User: The target is an EthD family reductase from Bacteroidota.

Target sequence: MFKVTIFYPVKENDWFDMEYYLQKHVPLSRSVFGKSLKGLAIEEAYNDEKNETYQYLYKVIGHLFFEKVEDFYLNFLPNEELLRKDSENYTNVDPILQICRVIVCDHYE

Starting nanobody, numbered sequentially rather than by an antibody scheme: QLQLVESGGGLVQAGGSMRLSCAASRNIKKFEMGWHRQAPGKQRELVAKIFKDLIFYADSVKGRFTISRDNTKNTVYLQMNSLKVEDTAVYYCAARQVVRWQRYWGQGTQVTVSS

Predicted complex (target, then binder):
């Protein structure tokens, strides 16, 4: 199992339209990866306004799960311009991607 | 930093062949490398890209153009055969780490196909 994490770093004068991202960009991504996408999680930074020492590095984080890393490459590379161009509709932040092999992924009730 | 320098452009008759080269200032083994082109009055468009063993071509050039790379020379090539007048453009070499959106671009080389 592999995970591709998409980080949107905090930067000066940044903006991020979460409504467009969830309603348009995430569905576009599902269509790009199709059956190869085994899981999806979208996270927004928690803003602890009562703790002045609290800081966050990323506004939004996306998580894409794949059985094989090749499934990411084969679907992403032909469609990267489509995805990059669509990003202009929801943010001025260039994302950073990291590909990881999943070692442990547990759910507790 | 990554610097890219294109060479091999020029004038060629329709039906002819031309080979473009892109020399990189450092190792390109882990980069997605590509060729884009921009005709006058048009937007820059992807022509071909290569990453590892994965190769992609624009529909307009499939079967006529071949992208290749030599990692020992840090060089990417575009072999262009059966050239058409509509292939006339400035051709740009591009490089990107797959984990980043931003691309490094060369300065471009002019390809002119005459009838």

All structures and effects on binding here are computed, so they are plausible guesses rather than measurements.

How does a candidate with the nanobody mutations K49R, F51M, F56Y and R103N fare?

Advisor: It is predicted to bind more weakly than the start. Originally, the binder's Lys49 forms a salt bridge with target Glu80, and its Arg103 pairs with target Glu80 and Glu81. Its Phe51 and Phe56 both lie against target Leu77. The candidate cannot be placed reliably on the target, so its contacts are unknown and no single mutation can be blamed.

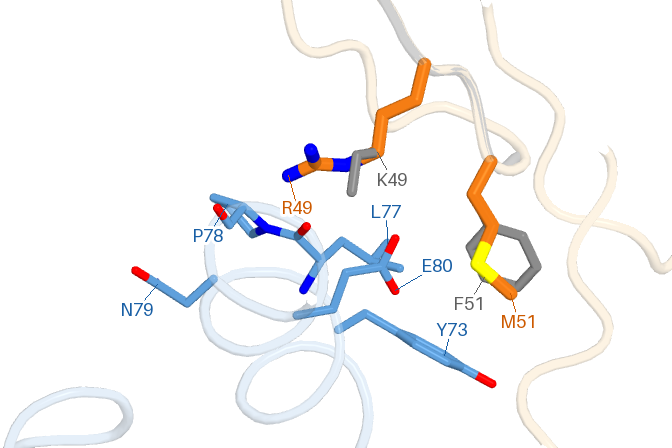
K49R and F51M overlaid on the earlier pose near target Tyr73, Leu77 and Glu80, with old side chains gray, new ones orange and target residues blue. Each close-up shows one of several predicted models, with close polar atoms joined by dashes; the description keeps to bonds found in a majority of the models.

User: What about F51L, V99I, W101K and R103H?

Advisor: This candidate is inferior by the score, with no dependable pose. The binder's Trp101 originally rests against target Phe76, Leu83, Arg84 and Pro95. Lysine lacks that broad aromatic face, a plausible cost, although the other mutations may also contribute.

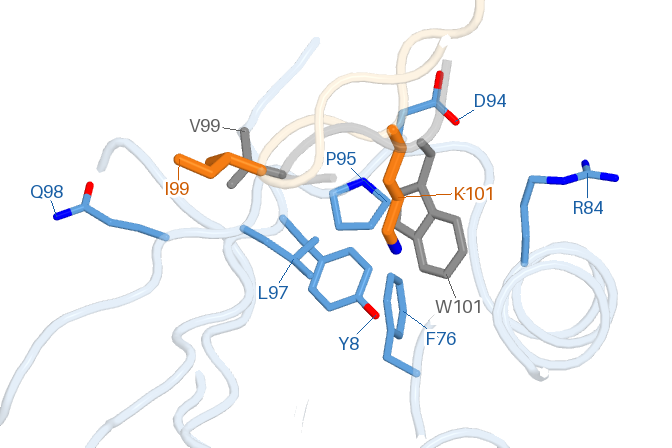
W101K and V99I overlaid on the earlier pose near target Phe76, Arg84, Pro95 and Leu97.

User: And F51N, L54Y, V98I and R103K?

Advisor: Weaker binding is predicted. At the start, binder Phe51, Leu54 and Val98 together cover a hydrophobic helix face made of target Tyr73, Leu74, Phe76 and Leu77. Polar asparagine may suit it poorly, but the new arrangement is uncertain and the effects cannot be separated.

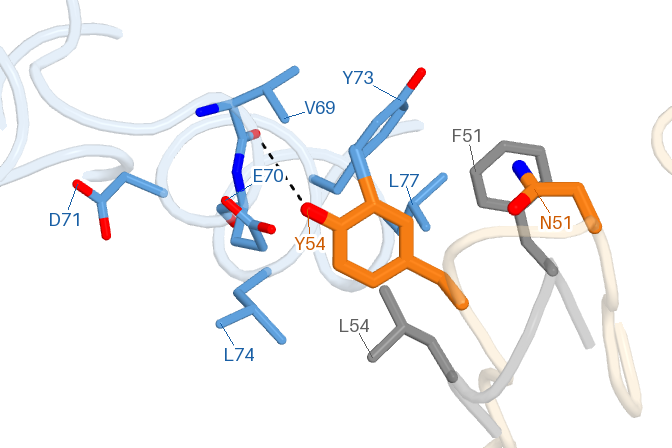
L54Y and F51N beside target Tyr73, Leu74 and Leu77.

User: How do F56Y and V99D do together?

Advisor: The pair is inferior by the score. Binder Val99 originally touches target Leu97, and their backbones share a hydrogen bond. Aspartate could keep that bond but would put a charge beside a nonpolar side chain. There is no trustworthy pose to confirm this.

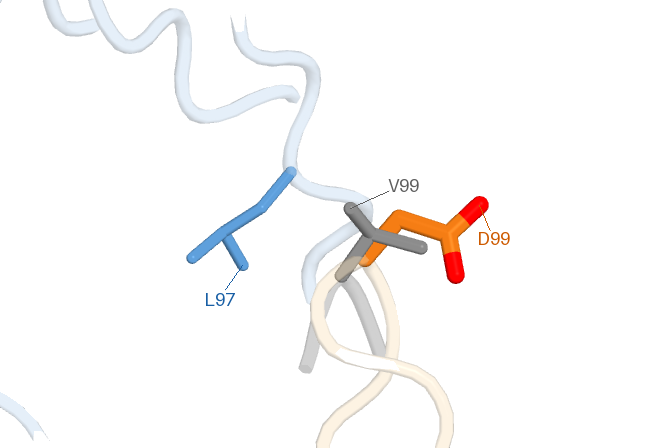
V99D beside target Leu97.

User: What does F56Y do alone?

Advisor: It too is predicted to bind more weakly. Binder Phe56 lies against target Leu77 and Pro78, and adding just a hydroxyl leaves the placement unresolved. Perhaps this nonpolar patch offers the hydroxyl no partner.

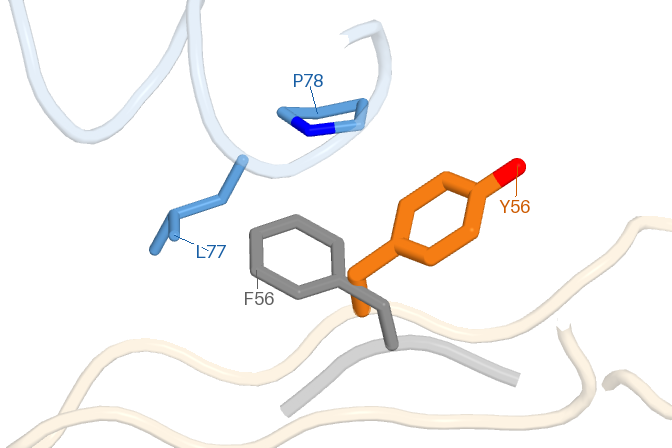
F56Y beside target Leu77 and Pro78.

User: What happens with E32R, L54I, F56V and W101F?

Advisor: The result is inferior by the score. It removes binder Glu32 from beside the like charge of target Glu80, but also shrinks two aromatic side chains that touch the target. Lost packing might outweigh any relief, though no reliable complex emerges to show it.

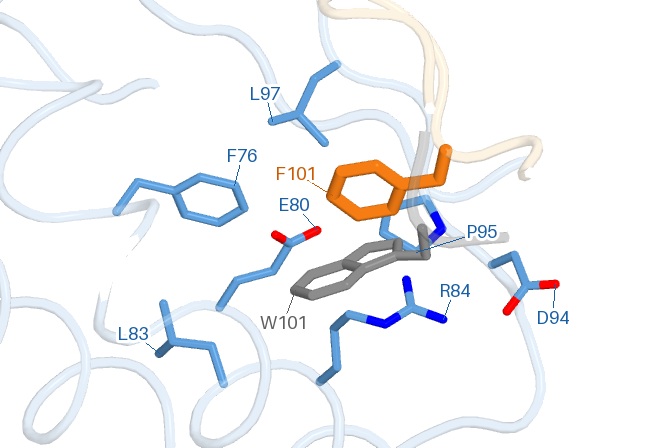
W101F among target Phe76, Leu83, Arg84 and Pro95.

User: How about K49E?

Advisor: This candidate is predicted to bind more weakly, and its pose is uncertain. Binder Lys49 pairs with target Glu80 and hydrogen-bonds to the backbone of target Leu77. Glutamate can do neither and probably repels that acidic partner.

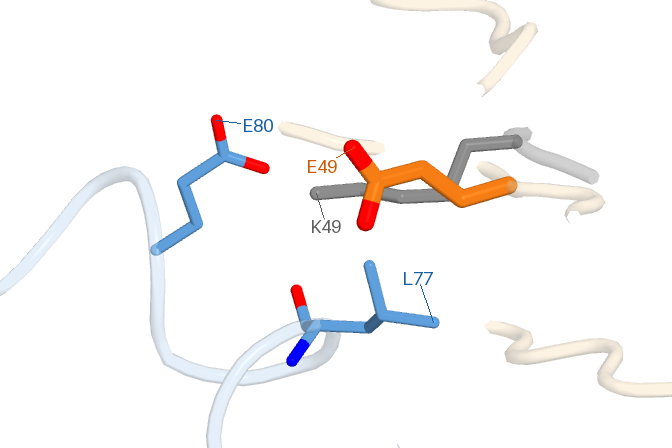
K49E beside target Leu77 and Glu80.

User: And K49D?

Advisor: Aspartate is likewise inferior by the score, without a settled pose. Both acids fare poorly despite their different lengths, suggesting that charge matters opposite target Glu80.

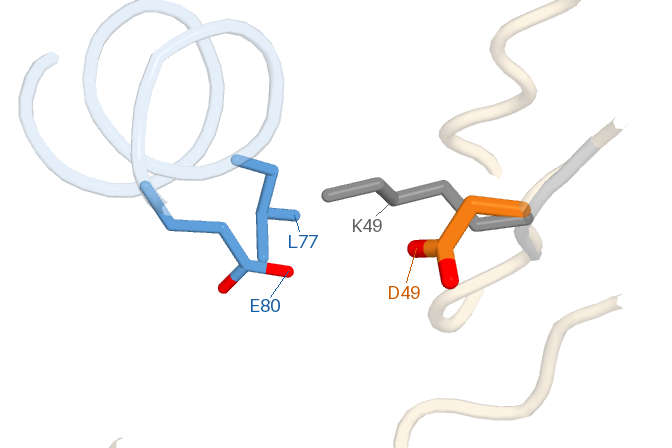
K49D overlaid on the earlier pose near target Leu77 and Glu80.

User: What does E32K do?

Advisor: It is predicted to bind more weakly, so the start remains the running best. Swapping binder Glu32 for lysine might seem to turn repulsion from target Glu80 into attraction, yet no convincing pose results. One possibility is too much positive charge where binder Lys49, Arg96 and Arg103 already converge.

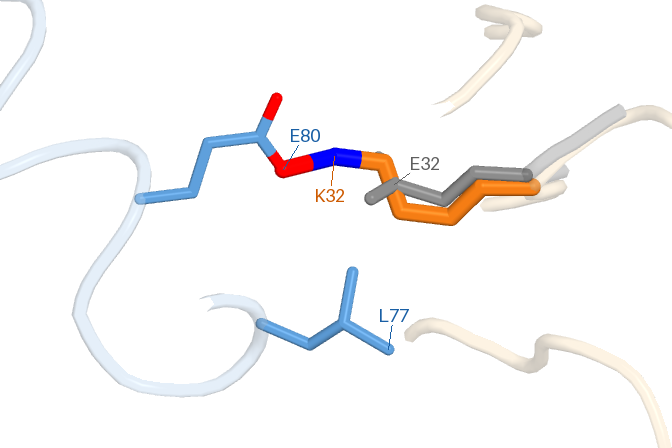
E32K beside target Leu77 and Glu80.

User: What about R96K?

Advisor: This candidate is predicted to bind far more tightly and becomes the running best. Binder Lys96 keeps the arginine's salt bridge to target Glu80 and now also nestles against that residue. Elsewhere, binder Phe56 reaches target Leu74 and binder Val99 reaches target Ile99, although binder Glu32 nears the like charge of target Glu81. The smaller charged group may let the whole interface seat more closely.

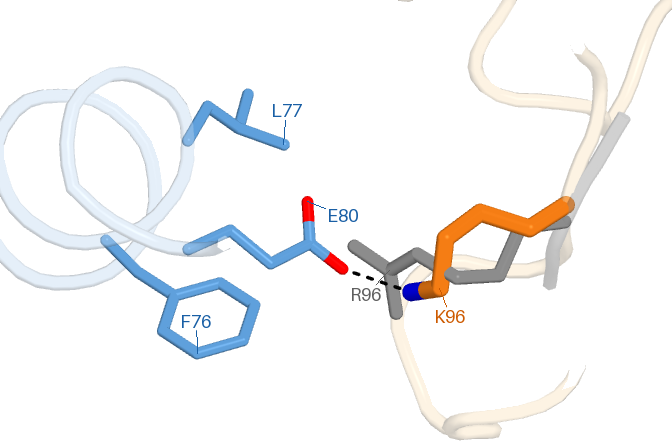
R96K near target Phe76, Leu77 and Glu80.

User: How do F56V and V98I fare on top of that?

Advisor: They are superior by the score, and both carry forward. Binder Val56 still touches target Leu77 and Pro78 but gives up Leu74. Binder Ile98 meets target Tyr73 and Phe76 as valine did, perhaps filling the space better. Binder His36 loses contact with target Glu81, and binder Trp101 with target Phe76. The contacts do not explain the gain, and neither mutation can claim it alone.

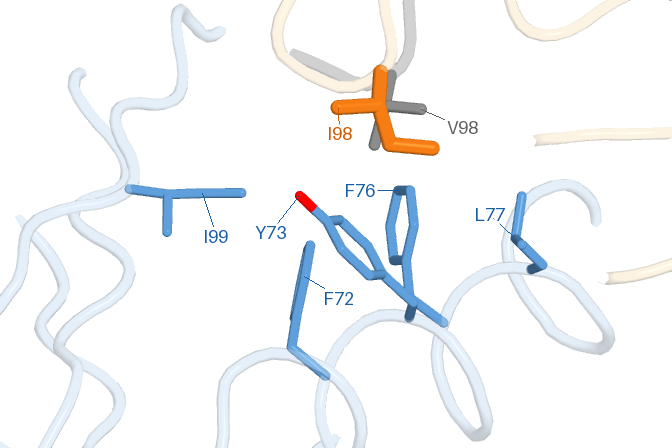
V98I near target Tyr73, Phe76 and Leu77.

User: What does L54I do?

Advisor: Predicted binding is about the same, and the running best keeps Leu54. Either side chain touches target Tyr73, Leu74 and Leu77, consistent with their similar size and hydrophobicity.

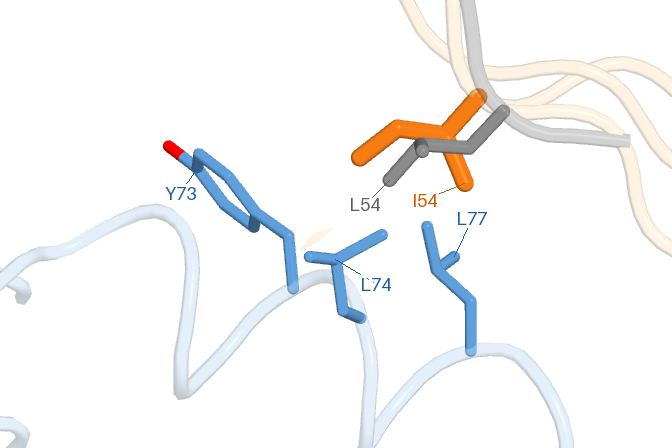
L54I beside target Tyr73, Leu74 and Leu77.

User: And E32V?

Advisor: It is roughly level by the score and is not kept. Binder Val32 preserves contact with target Leu77 and removes the like charge near target Glu80 and Glu81. Binder Trp101 regains target Phe76, but binder Arg103 loses its salt bridge to target Glu80. These changes may cancel out.

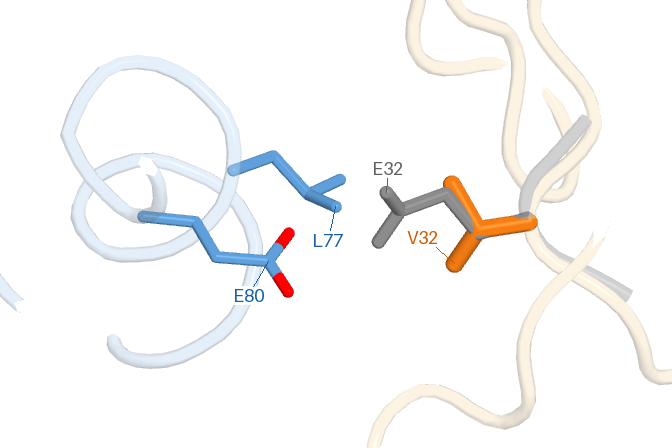
E32V beside target Leu77 and Glu80.

User: What happens with L54E and V56I?

Advisor: This candidate is predicted to bind far more weakly and is set aside. Binder Glu54 retains target Leu74 and Leu77 but loses Tyr73, while binder Ile56 retains target Pro78 but loses Leu77. Binder Glu32 also parts from target Leu77, and binder Val99 from target Ile99. A charge on the hydrophobic helix face is a likely cause, although it is not tested alone.

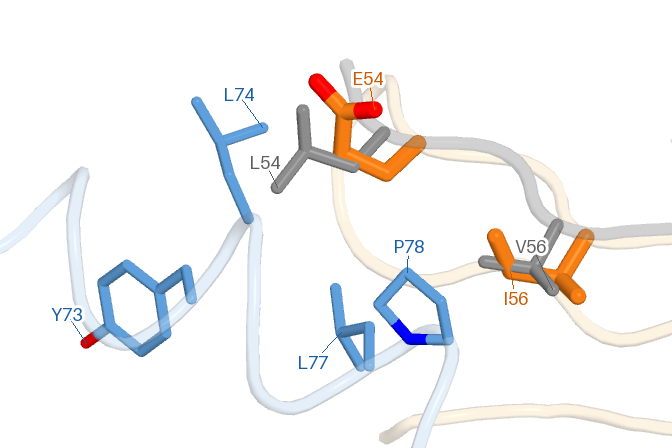
L54E and V56I along target Tyr73, Leu74, Leu77 and Pro78.

User: How about M33V?

Advisor: Tighter binding is predicted, and the mutation joins the running best. Neither methionine nor valine at this CDR1 position touches the target consistently, so direct contacts offer no explanation. An effect on the nanobody's own packing or loop shape is conceivable.

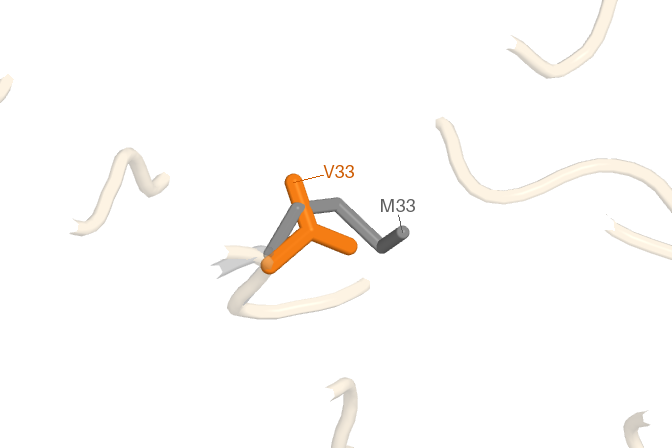
M33V, with no target residue close enough to be drawn.

User: What does V99Y do?

Advisor: It is inferior by the score, so the binder keeps Val99. Tyrosine preserves the backbone hydrogen bond to target Leu97 and the packing against target Leu97 and Ile99, and adds a hydrogen bond to target Tyr73. Binder Arg100 gains contact with target Ile96, and binder Lys96 is no longer near the like charge of target Arg84. Binder Trp101 regains target Phe76 but loses a hydrogen bond to target Asp94. The large ring may shift CDR3 at a cost that the added contacts do not repay.

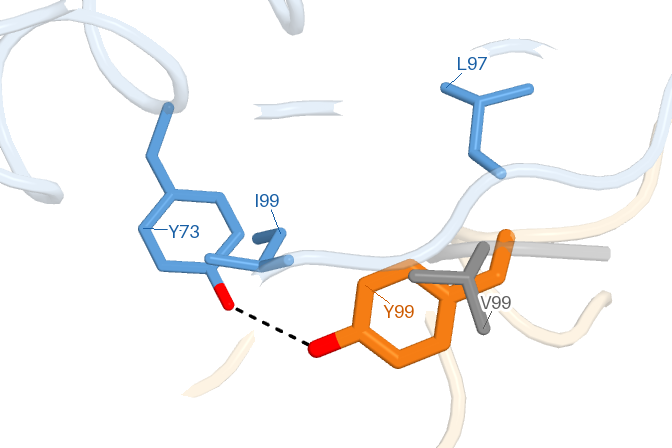
V99Y near target Tyr73, Leu97 and Ile99.

User: And K52L?

Advisor: The candidate is essentially tied by the score, leaving the running best unchanged. Both lysine and leucine at this CDR2 position lean on target Tyr73, suggesting that the contact relies on hydrocarbon more than charge.

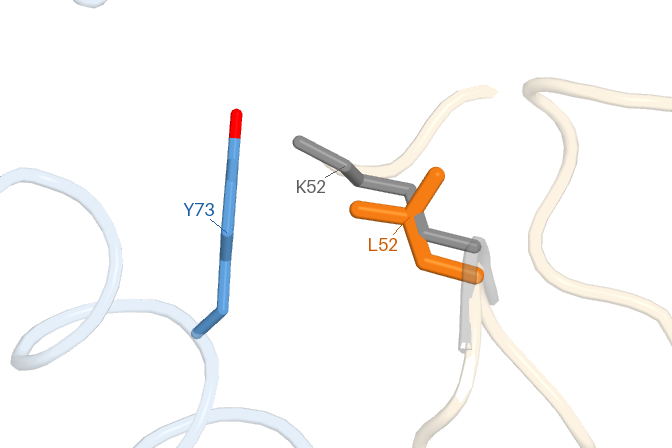
K52L beside target Tyr73.

User: What does L54I do now that the binder has Val33?

Advisor: Predicted binding again stays about the same, and the mutation is not adopted. Here binder Leu54 touches target Tyr73 and Leu74, and isoleucine adds target Leu77. Binder Gln102 also gains a hydrogen bond to target Asp94, but these extra contacts bring no clear benefit.

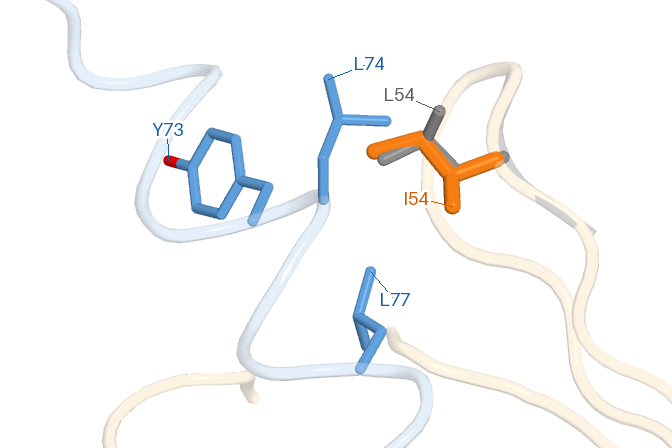
L54I near target Tyr73, Leu74 and Leu77.

User: How do K30D, K52L, L54I and V99T fare together?

Advisor: The combination is predicted to bind more tightly and becomes the running best. Binder Asp30, like the lysine before it, makes no lasting target contact. Binder Leu52 stays on target Tyr73, and binder Ile54 again adds target Leu77. Binder Thr99, shaped much like valine, keeps the backbone bond to target Leu97 and the packing against target Leu97 and Ile99. K52L and L54I are each neutral alone, so the gain may come from K30D, V99T or a joint effect, which the contacts cannot distinguish.

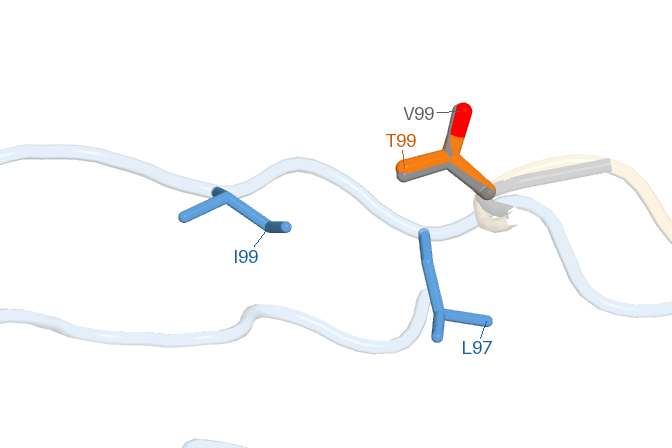
V99T beside target Leu97 and Ile99.

User: Which design is best overall, and what does this target want from a binder?

Advisor: That candidate is the overall best, predicted to bind far more tightly than the start. It carries K30D, M33V, K52L, L54I, F56V, R96K, V98I and V99T.

Final sequence: QLQLVESGGGLVQAGGSMRLSCAASRNIKDFEVGWHRQAPGKQRELVAKIFLDIIVYADSVKGRFTISRDNTKNTVYLQMNSLKVEDTAVYYCAAKQITRWQRYWGQGTQVTVSS

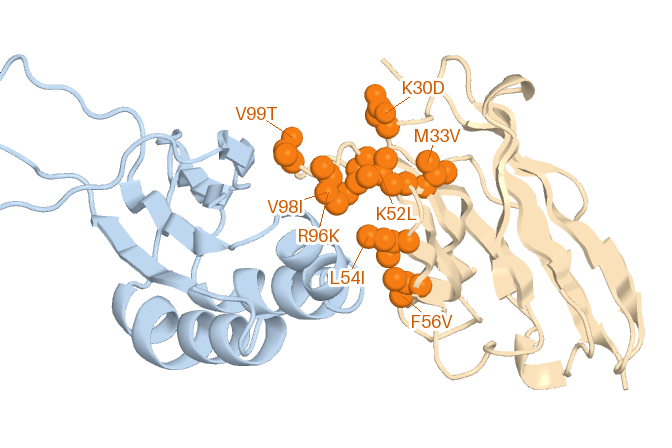
The whole final complex, with the target pale blue, the binder pale orange and side chains that differ from the start as orange spheres.

The predictions favor nonpolar cover over the target's Tyr73, Leu74, Phe76, Leu77 and Pro78. The binder supplies it through Phe51, Leu52, Ile54 and Val56 in CDR2 and Ile98 in CDR3. Leucine serves about as well at position 54, as does lysine at 52.

They also favor positive side chains facing target Glu80 and Glu81. Binder Lys49 and Arg103 pair with both, and binder Lys96 with the former. Lysine rather than arginine at position 96 gives the clearest gain from a single mutation.

Further along CDR3, a compact valine or threonine at binder position 99 suits the backbone pairing with target Leu97, while binder Trp101 rests against target Arg84, Asp94 and Pro95. Away from direct contact, valine is preferred to methionine at binder position 33.

On the binder, the predictions argue against acids at 49, lysine at 32, and tyrosine at 56 or 99. Acids at 54 or 99 and replacements of Phe51, Trp101 or Arg103 also look risky, though that evidence comes only from combined mutations.